Client: The target is phosphopantetheine adenylyltransferase from Pelagibacter ubique: MKKVAVYPGTFDPITFGHIDVINKALKLFDKVIIAASDGANKNYLFNSLERVQLIKKALFVDLKFDKKKIEVISFTSLTTDLCKKYKSNIILRGLRAVSDFEYEFQLAGMNRKLNNNIETIFLMSDVENQIISSRFVKEIVRLKGDIKKFTTKSTIKSLKEKYE

The starting minibinder is: DDFEDEFFIQSVIGYLFLIKYLIENIKSQIKKGGKKKNIIELIILLLTVIIGMLKYIKKFIKRKSQ

The predicted pose of the binder on its target:
């Protein structure tokens, strides 16, 4: 029986925090659907198509993840609708600081209210990646800092091109 | 209870890793002759992270005292 999890997020851009969660999820699930949000939020550095391509390059080119185990999409629908589409009852989230836990707990409750078969599973990244956020990565690269410890080679290249 | 304490400790360690990486970045920028504006803004970012960590610690202590 194939176990599928849906991992929604902005991924603007993907970081080792996200990758660590994905790597751990692949030990628990046969397939992970990485779903980049394509909402009306205008603060994205990369548009949804760019974010999908960055995720694919990071995972399949830079890190050589198995393409059979990972599908990368953009979405504008509810996460619970994605779960129905991919025949999954599992929403995967990364867990960071306690303040994020309160938000994540509320979000998990809302998704269960929308579909009571849905469960939210929280995975913690390793401690060195736990606080790293896409916002910090973007700020550091804008300031010409070194982000090799925060994300992959292709993502670094794309970030530098956006800020040149 | 034990989860909350363990998560708190790991989160503080995570902040310390980010602080370390920012310090390394600032040192590198100084060594390679980076723009003073960028170095100052990296220092401001470092201070913002330290303040964020201290606020997080203060919030946790307050919650445990209730």
């Amino acid at each position: 029986m194939k176990k599928v999890a849906v991992y929604p997020g902005t991924f603007d851009p993907i970081t080792f925090g996200h990758i660590d969660v994905i790597n751990k999820a692949l030990k628990l699930f046969d397939k992970v659907i990485i779903a980049a949000s394509d909402g009306a939020n205008k603060n994205y550095l990369f548009n949804s198509l760019e974010r999908v391509q960055l995720i694919k390059k990071a995972l399949f080119v830079d890190l050589k993840f198995d393409k059979k185990k990972i599908e990368v999409i953009s979405f504008t629908s509810l996460t619970t609708d994605l779960c129905k589409k991919y025949k999954s009852n599992i929403i995967l989230r990364g867990l960071r600081a306690v303040s994020d836990f309160e938000y994540e707990f509320q979000l998990a409750g809302m998704n269960r209210k929308l579909n009571n078969n849905i469960e939210t599973i929280f995975l913690m990244s390793d401690v060195e990646n736990q606080i790293i956020s896409s916002r910090f990565v973007k700020e550091i690269v804008r300031l010409k800092g070194d982000i090799k410890k925060f994300t992959t080679k292709s993502t670094i290249k794309s970030l530098k091109e956006k800020y040149e | 209870d034990d989860f909350e304490d363990e998560f708190f400790i790991q989160s503080v360690i995570g902040y310390l890793f980010l602080i370390k990486y920012l310090i390394e970045n600032i040192k590198s920028q100084i060594k390679k002759g980076g723009k003073k504006k960028n170095i100052i803004e990296l220092i401001i970012l470092l201070l913002t992270v330290i303040i964020g960590m201290l606020k997080y610690i203060k919030k946790f202590i307050k919650r445990k005292s209730q």

Consultant: Every structure and binding outcome discussed here is a computational prediction, not a measurement.

Client: True or false: L22V+L42H in the starting binder changes binding very little.

Consultant: False; predicted binding deteriorates sharply. The binder's Leu22, on helix 1, rests against target Ile140, and its Leu42, on helix 2, against target Leu143. The mutant has no reliable bound arrangement. Shortening one leucine and making the other polar may spoil this hydrophobic patch. The starting design remains the current lead.

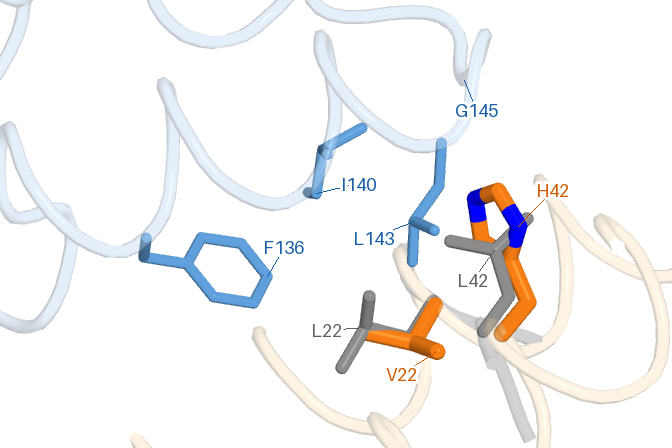
L22V+L42H near target Phe136, Ile140, Leu143 and Gly145, with old side chains gray, new ones orange and target residues blue. Each close-up shows one of several predicted models, with close polar atoms joined by dashes; only those that persist from model to model count as bonds in the text.

Client: How would Y15I+R63F change the interaction?

Consultant: It is predicted to weaken it. Binder Tyr15 on helix 1 lies against target Ile131, while binder Arg63 on helix 2 has no lasting contact. The mutant cannot be placed with confidence. Losing the ring at 15 may matter, but the two effects cannot be separated.

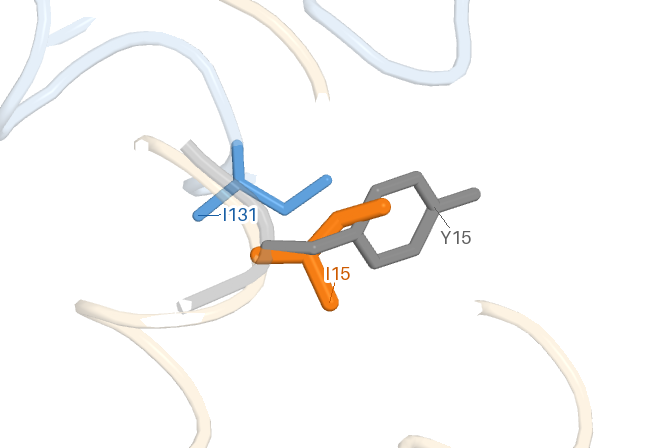
Y15I beside target Ile131.

Client: If S11N+R63E were the only difference from the current lead, would binding remain the same?

Consultant: No, predicted binding would probably decrease. On helix 1, the binder's new Asn11 keeps serine's contact with target Ala97 and adds a hydrogen bond to its backbone, while position 63 still has no steady partner. These contacts don't explain a decline.

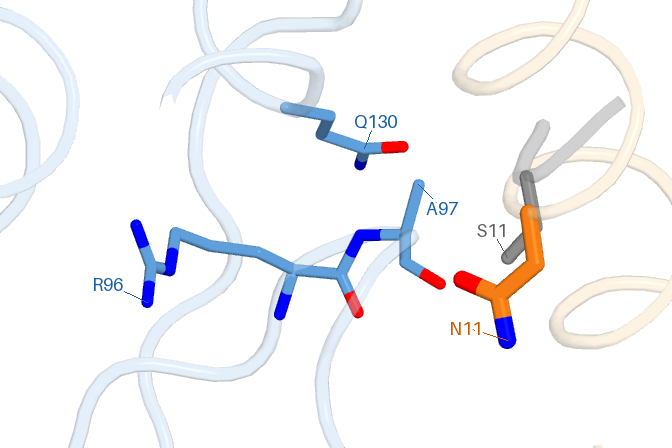
S11N with target Arg96, Ala97 and Gln130.

Client: Comment on whether L18F favours or disfavours binding.

Consultant: It favours binding in the prediction. Binder Leu18 on helix 1 touches target Ile131 and Phe136; phenylalanine keeps both and also reaches Ile140 and Phe150. The larger ring appears to fill this hydrophobic hollow better. L18F joins the current lead.

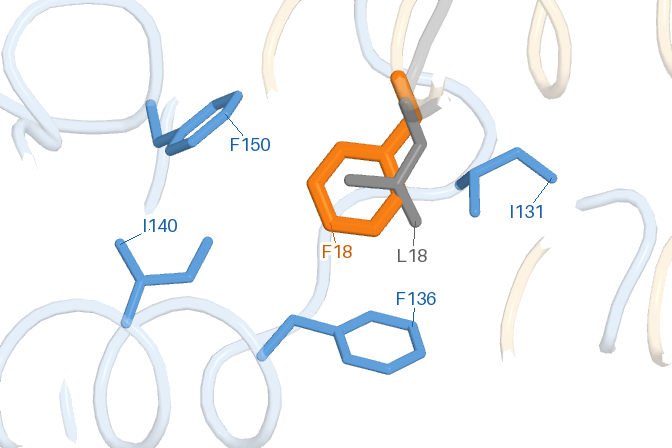
L18F among target Ile131, Phe136, Ile140 and Phe150.

Client: Explain briefly how L22D+L42F changes binding.

Consultant: It severely erodes predicted binding. The binder leucines that met target Ile140 and Leu143 are gone, and no dependable complex emerges. Burying aspartate's charge beside an isoleucine is likely costly, though the bulkier ring at 42 could also contribute.

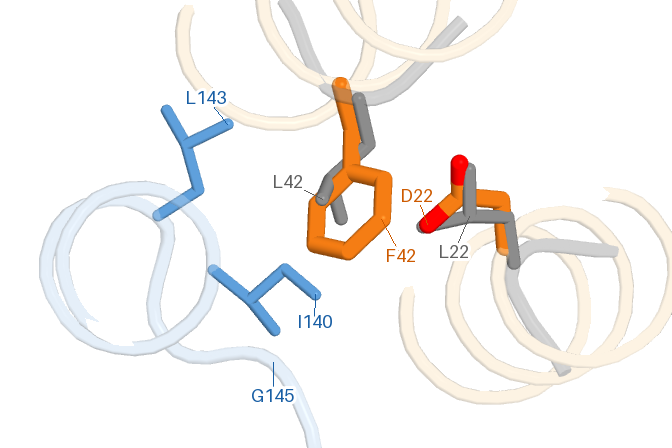
L22D+L42F near target Ile140, Leu143 and Gly145.

Client: True or false: Q29E makes little difference to the current lead's binding.

Consultant: False; modelled binding deteriorates greatly. Binder Gln29 on helix 1 hydrogen-bonds to the backbone of target Lys144, whereas glutamate only grazes that residue and Gly145. A negative charge, with no hydrogen to donate, may sit poorly near this loop's backbone oxygens.

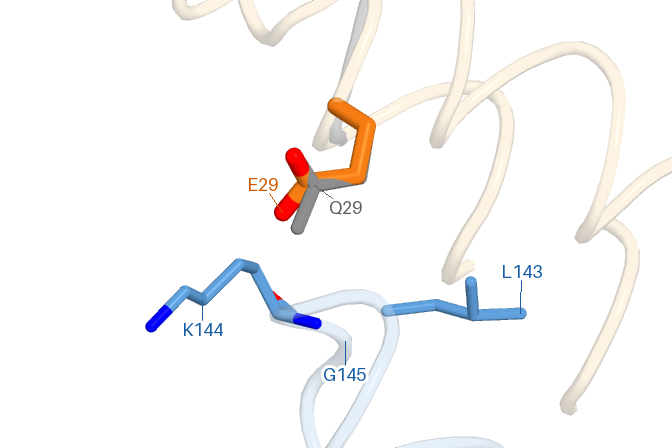
Q29E beside target Leu143, Lys144 and Gly145.

Client: How would G14T+Y21Q change the interaction?

Consultant: It is expected to weaken it greatly. On binder helix 1, Gly14 skims target Val127, Gln130 and Ile131, while threonine settles against Gln130. Binder Gln21 keeps tyrosine's contacts with target Lys149 and Phe150. However, binder Tyr15 and Phe18 both lose target Ile131, with Tyr15 moving to target Ile132. Threonine's bulk may displace the helix, but neither mutation is isolated.

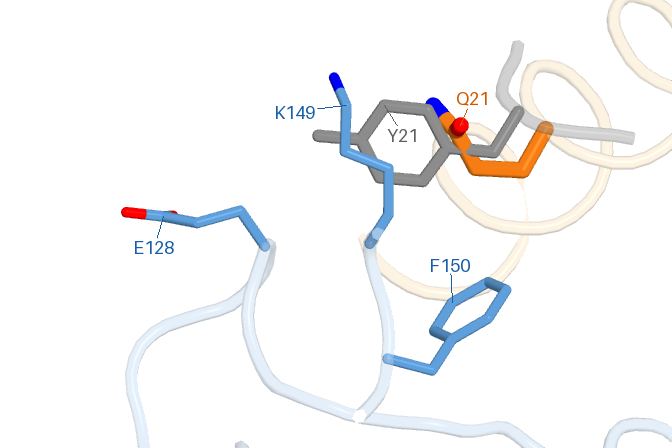
Y21Q with target Glu128, Lys149 and Phe150.

Client: If F7W+F17H were the only difference, would binding stay the same?

Consultant: No, computed binding would fall steeply. Binder Phe7 on helix 1 nestles among target Leu95, Arg96, Ala97, Phe101 and Met124; tryptophan, though larger, loses Ala97 and Phe101. Further along, binder Phe17 touches target Val127 and Glu128, and histidine keeps only Val127. A poorer fit at either site could be responsible.

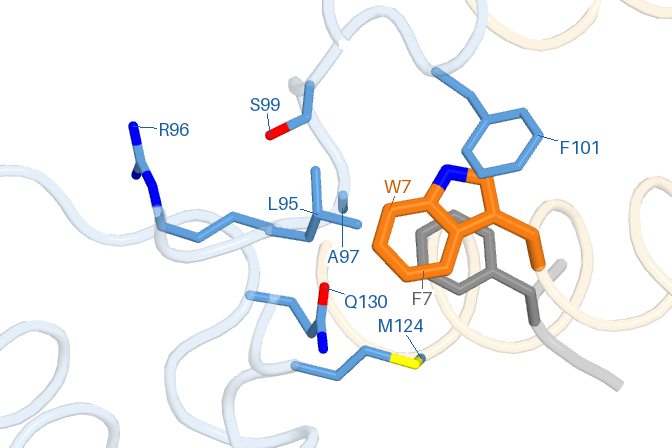
F7W among target Leu95, Arg96, Ala97, Phe101 and Met124.

Client: Does Y21E+T48E favour or disfavour binding?

Consultant: It favours predicted binding. Binder Glu21 retains tyrosine's packing with target Lys149 and Phe150 and adds a salt bridge to that lysine. On helix 2, binder Thr48 has no steady partner, but glutamate there pairs with target Arg135. Both acids complement positive charges, so either or both may help. The current lead takes on both.

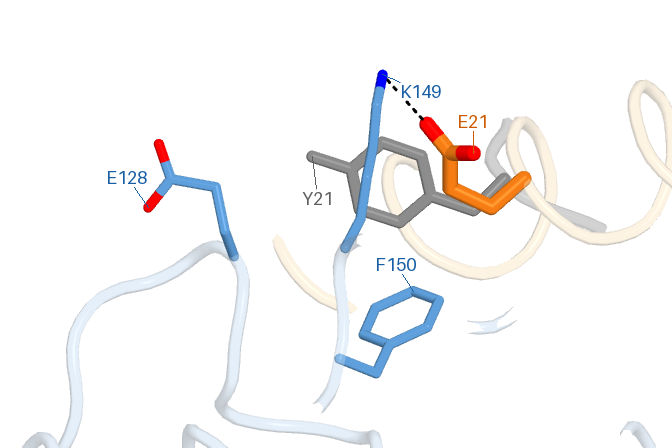
Y21E with target Glu128, Lys149 and Phe150.

Client: How does L42V change binding?

Consultant: It erodes modelled binding. Valine still touches target Leu143, as leucine does, but binder Gln29 loses its hydrogen bond to the backbone of target Lys144. The shorter side chain may alter how the binder sits against that loop.

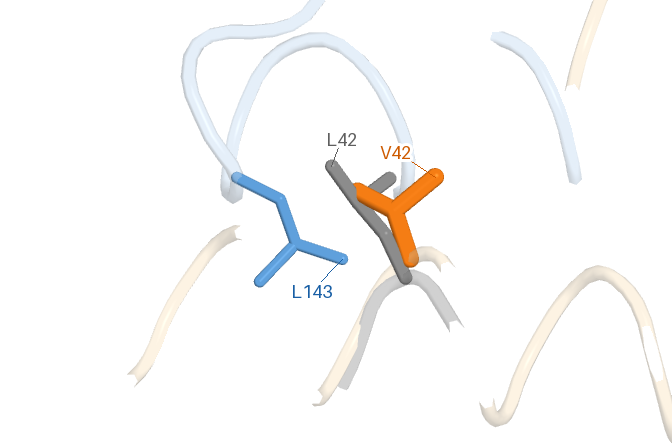
L42V beside target Leu143.

Client: True or false: G14A+G52M changes binding very little.

Consultant: True, as predicted. Binder Ala14 turns glycine's glancing contact with target Val127 and Ile131 into packing, and binder Met52 on helix 2 newly reaches target Phe136. Meanwhile, binder Phe7 loses target Leu95 and binder Ser11 loses target Ala97. Gains and losses may cancel, and neither mutation is kept.

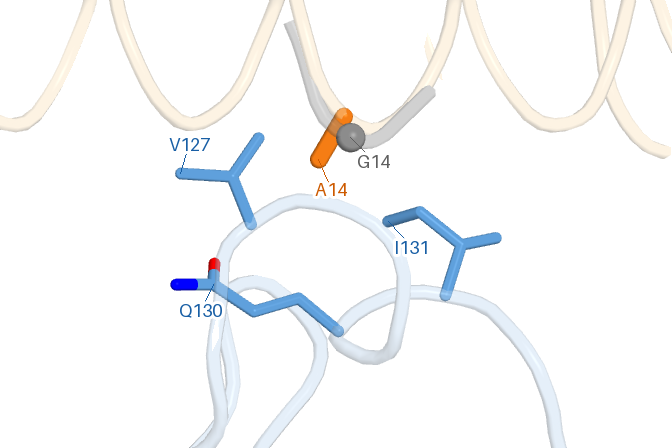
G14A near target Val127, Gln130 and Ile131.

Client: How would E21P change the interaction?

Consultant: It would weaken it, according to the prediction. Proline stays against target Lys149 and Phe150 but cannot form the salt bridge, and it tends to distort helices. Target Ile140 also trades binder Phe18 for binder Leu45, suggesting a shifted fit.

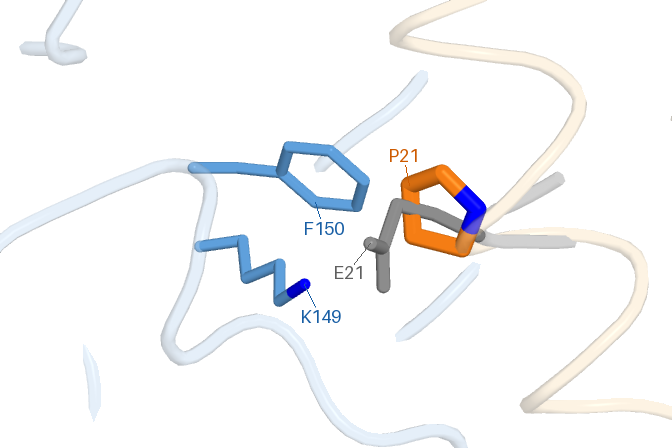
E21P beside target Lys149 and Phe150.

Client: With Y15F+R63K as the only difference, would binding remain the same?

Consultant: Yes, predicted binding would stay about the same. Binder Phe15 meets target Ile131 as tyrosine does, so the hydroxyl seems dispensable. Lysine at binder position 63, like arginine, finds no lasting partner. The current lead is unchanged.

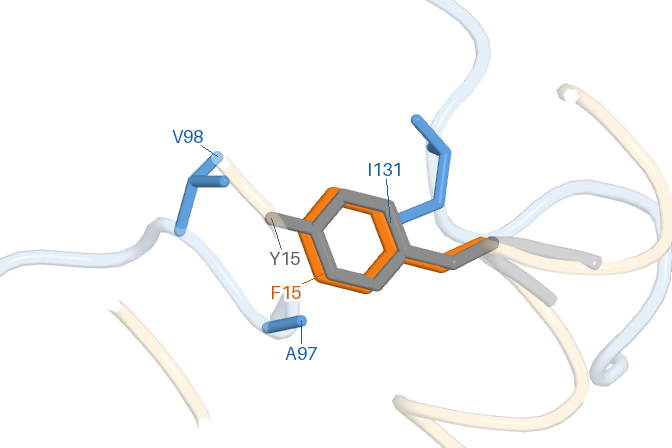
Y15F with target Ala97, Val98 and Ile131.

Client: Comment on whether L42M favours or disfavours binding.

Consultant: It does neither in the prediction. Methionine keeps leucine's contact with target Leu143 and adds Ile140, while binder Asn25 loses target Gly145. A flexible hydrophobic chain seems tolerated here, but the mutation is not carried forward.

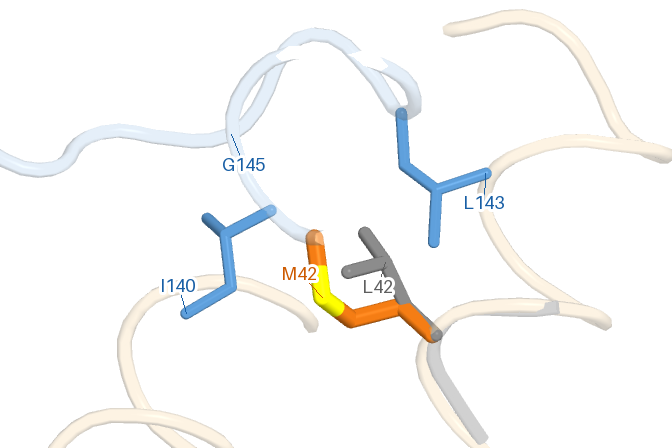
L42M near target Ile140, Leu143 and Gly145.

Client: Explain briefly how Y15W+L45Y changes binding.

Consultant: It heavily erodes computed binding. In the current lead, Tyr15 meets target Ile131, and Leu45 on binder helix 2 meets target Phe136. With both enlarged, no trustworthy placement is found. Crowding at either site is plausible.

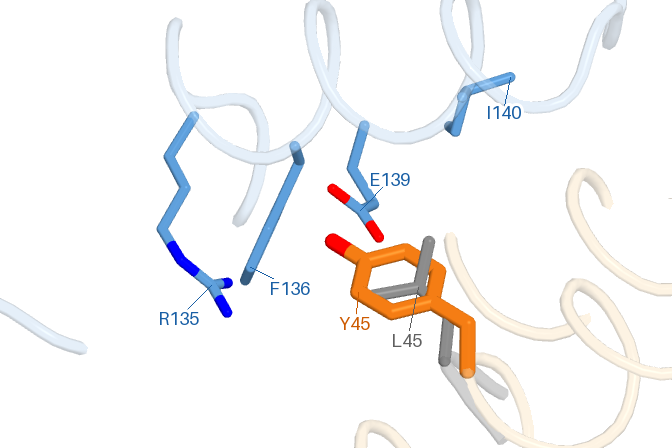
L45Y among target Arg135, Phe136, Glu139 and Ile140.

Client: True or false: E21K+L45V changes binding very little.

Consultant: False; predicted binding deteriorates sharply. Binder Lys21 keeps the packing with target Lys149 and Phe150 and hydrogen-bonds to the backbone of target Glu128, but the salt bridge is gone. Binder Val45 still touches target Phe136. Target Ile140 swaps binder Phe18 for Leu42, and binder Glu41 comes near the like-charged target Glu139. Charge reversal and shifted packing may both hurt.

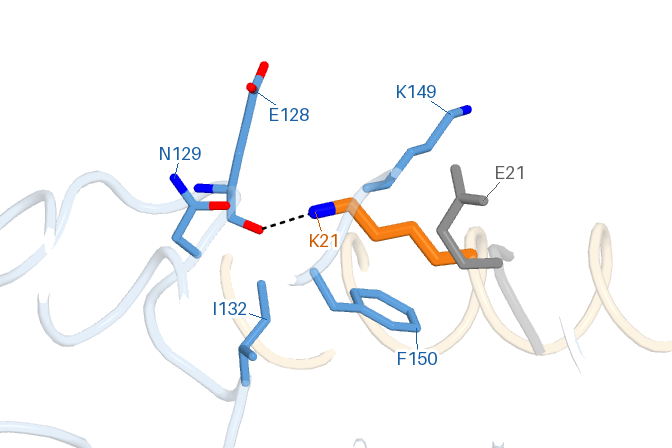
E21K with target Glu128, Asn129, Ile132, Lys149 and Phe150.

Client: How would Y15F+Q29L change the interaction?

Consultant: It is predicted to strengthen it, and both mutations enter the current lead. Binder Phe15 keeps the contact with target Ile131. Binder Leu29 gives up glutamine's hydrogen bonding to the backbone of target Leu143 and Lys144 and only brushes them. The neutral result of Y15F+R63K hints that Q29L matters, but the contacts don't explain the gain.

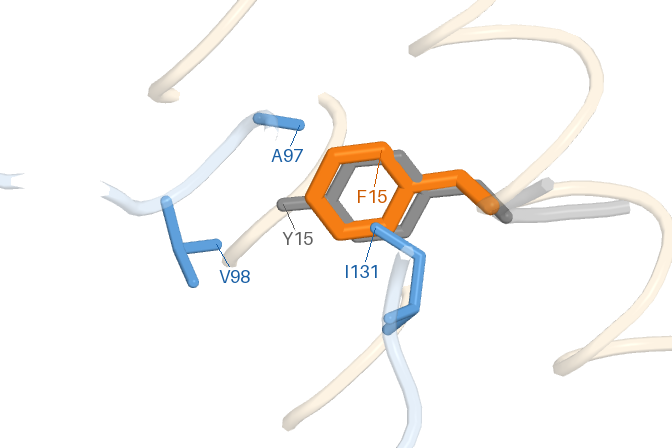
Y15F beside target Ala97, Val98 and Ile131.

Client: Which design is best overall?

Consultant: The one carrying Y15F+L18F+Y21E+Q29L+T48E, which has a confidently modelled interface and is predicted to bind far better than the start. Its sequence is: DDFEDEFFIQSVIGFLFFIKELIENIKSLIKKGGKKKNIIELIILLLEVIIGMLKYIKKFIKRKSQ

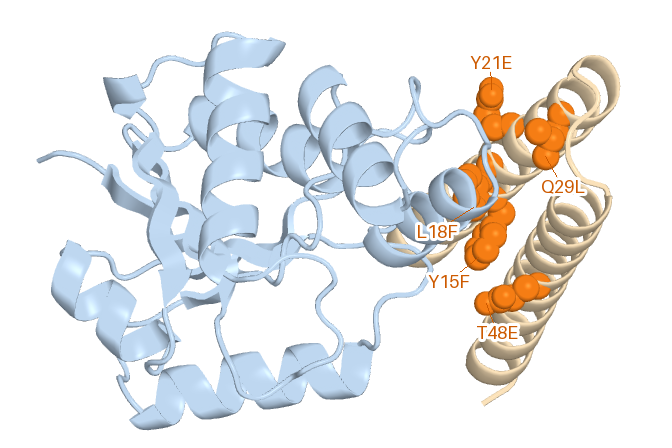
The whole final complex, with the target pale blue, the binder pale orange and side chains that differ from the start as orange spheres.

Client: What does this target want from a binder?

Consultant: The predictions favour a well-fitted hydrophobic core. On helix 1, binder Phe18 gives the clearest gain, spanning target Ile131, Ile132, Phe136, Ile140 and Phe150 in the final design. Binder Phe7 suits the patch around target Leu95 and Met124, and phenylalanine or tyrosine at binder position 15 suits target Ile131. Binder leucines at 22, 42 and 45 cover target Ile140, Leu143 and Phe136 respectively, with methionine also accepted at 42.

Around that core they favour acids facing the target's basic residues: binder Glu21, Glu41 and Glu48 pair with target Lys149, Arg142 and Arg135. Leucine at binder position 29 is favoured alongside Phe15, for unclear reasons.

They argue against glutamate at binder position 29, proline at 21 and valine at 42. With less certainty, because these mutations come in pairs, they also discourage larger rings at 7, 15 or 45, isoleucine at 15, threonine at 14, histidine at 17, lysine or glutamine at 21, valine or aspartate at 22, and histidine or phenylalanine at 42.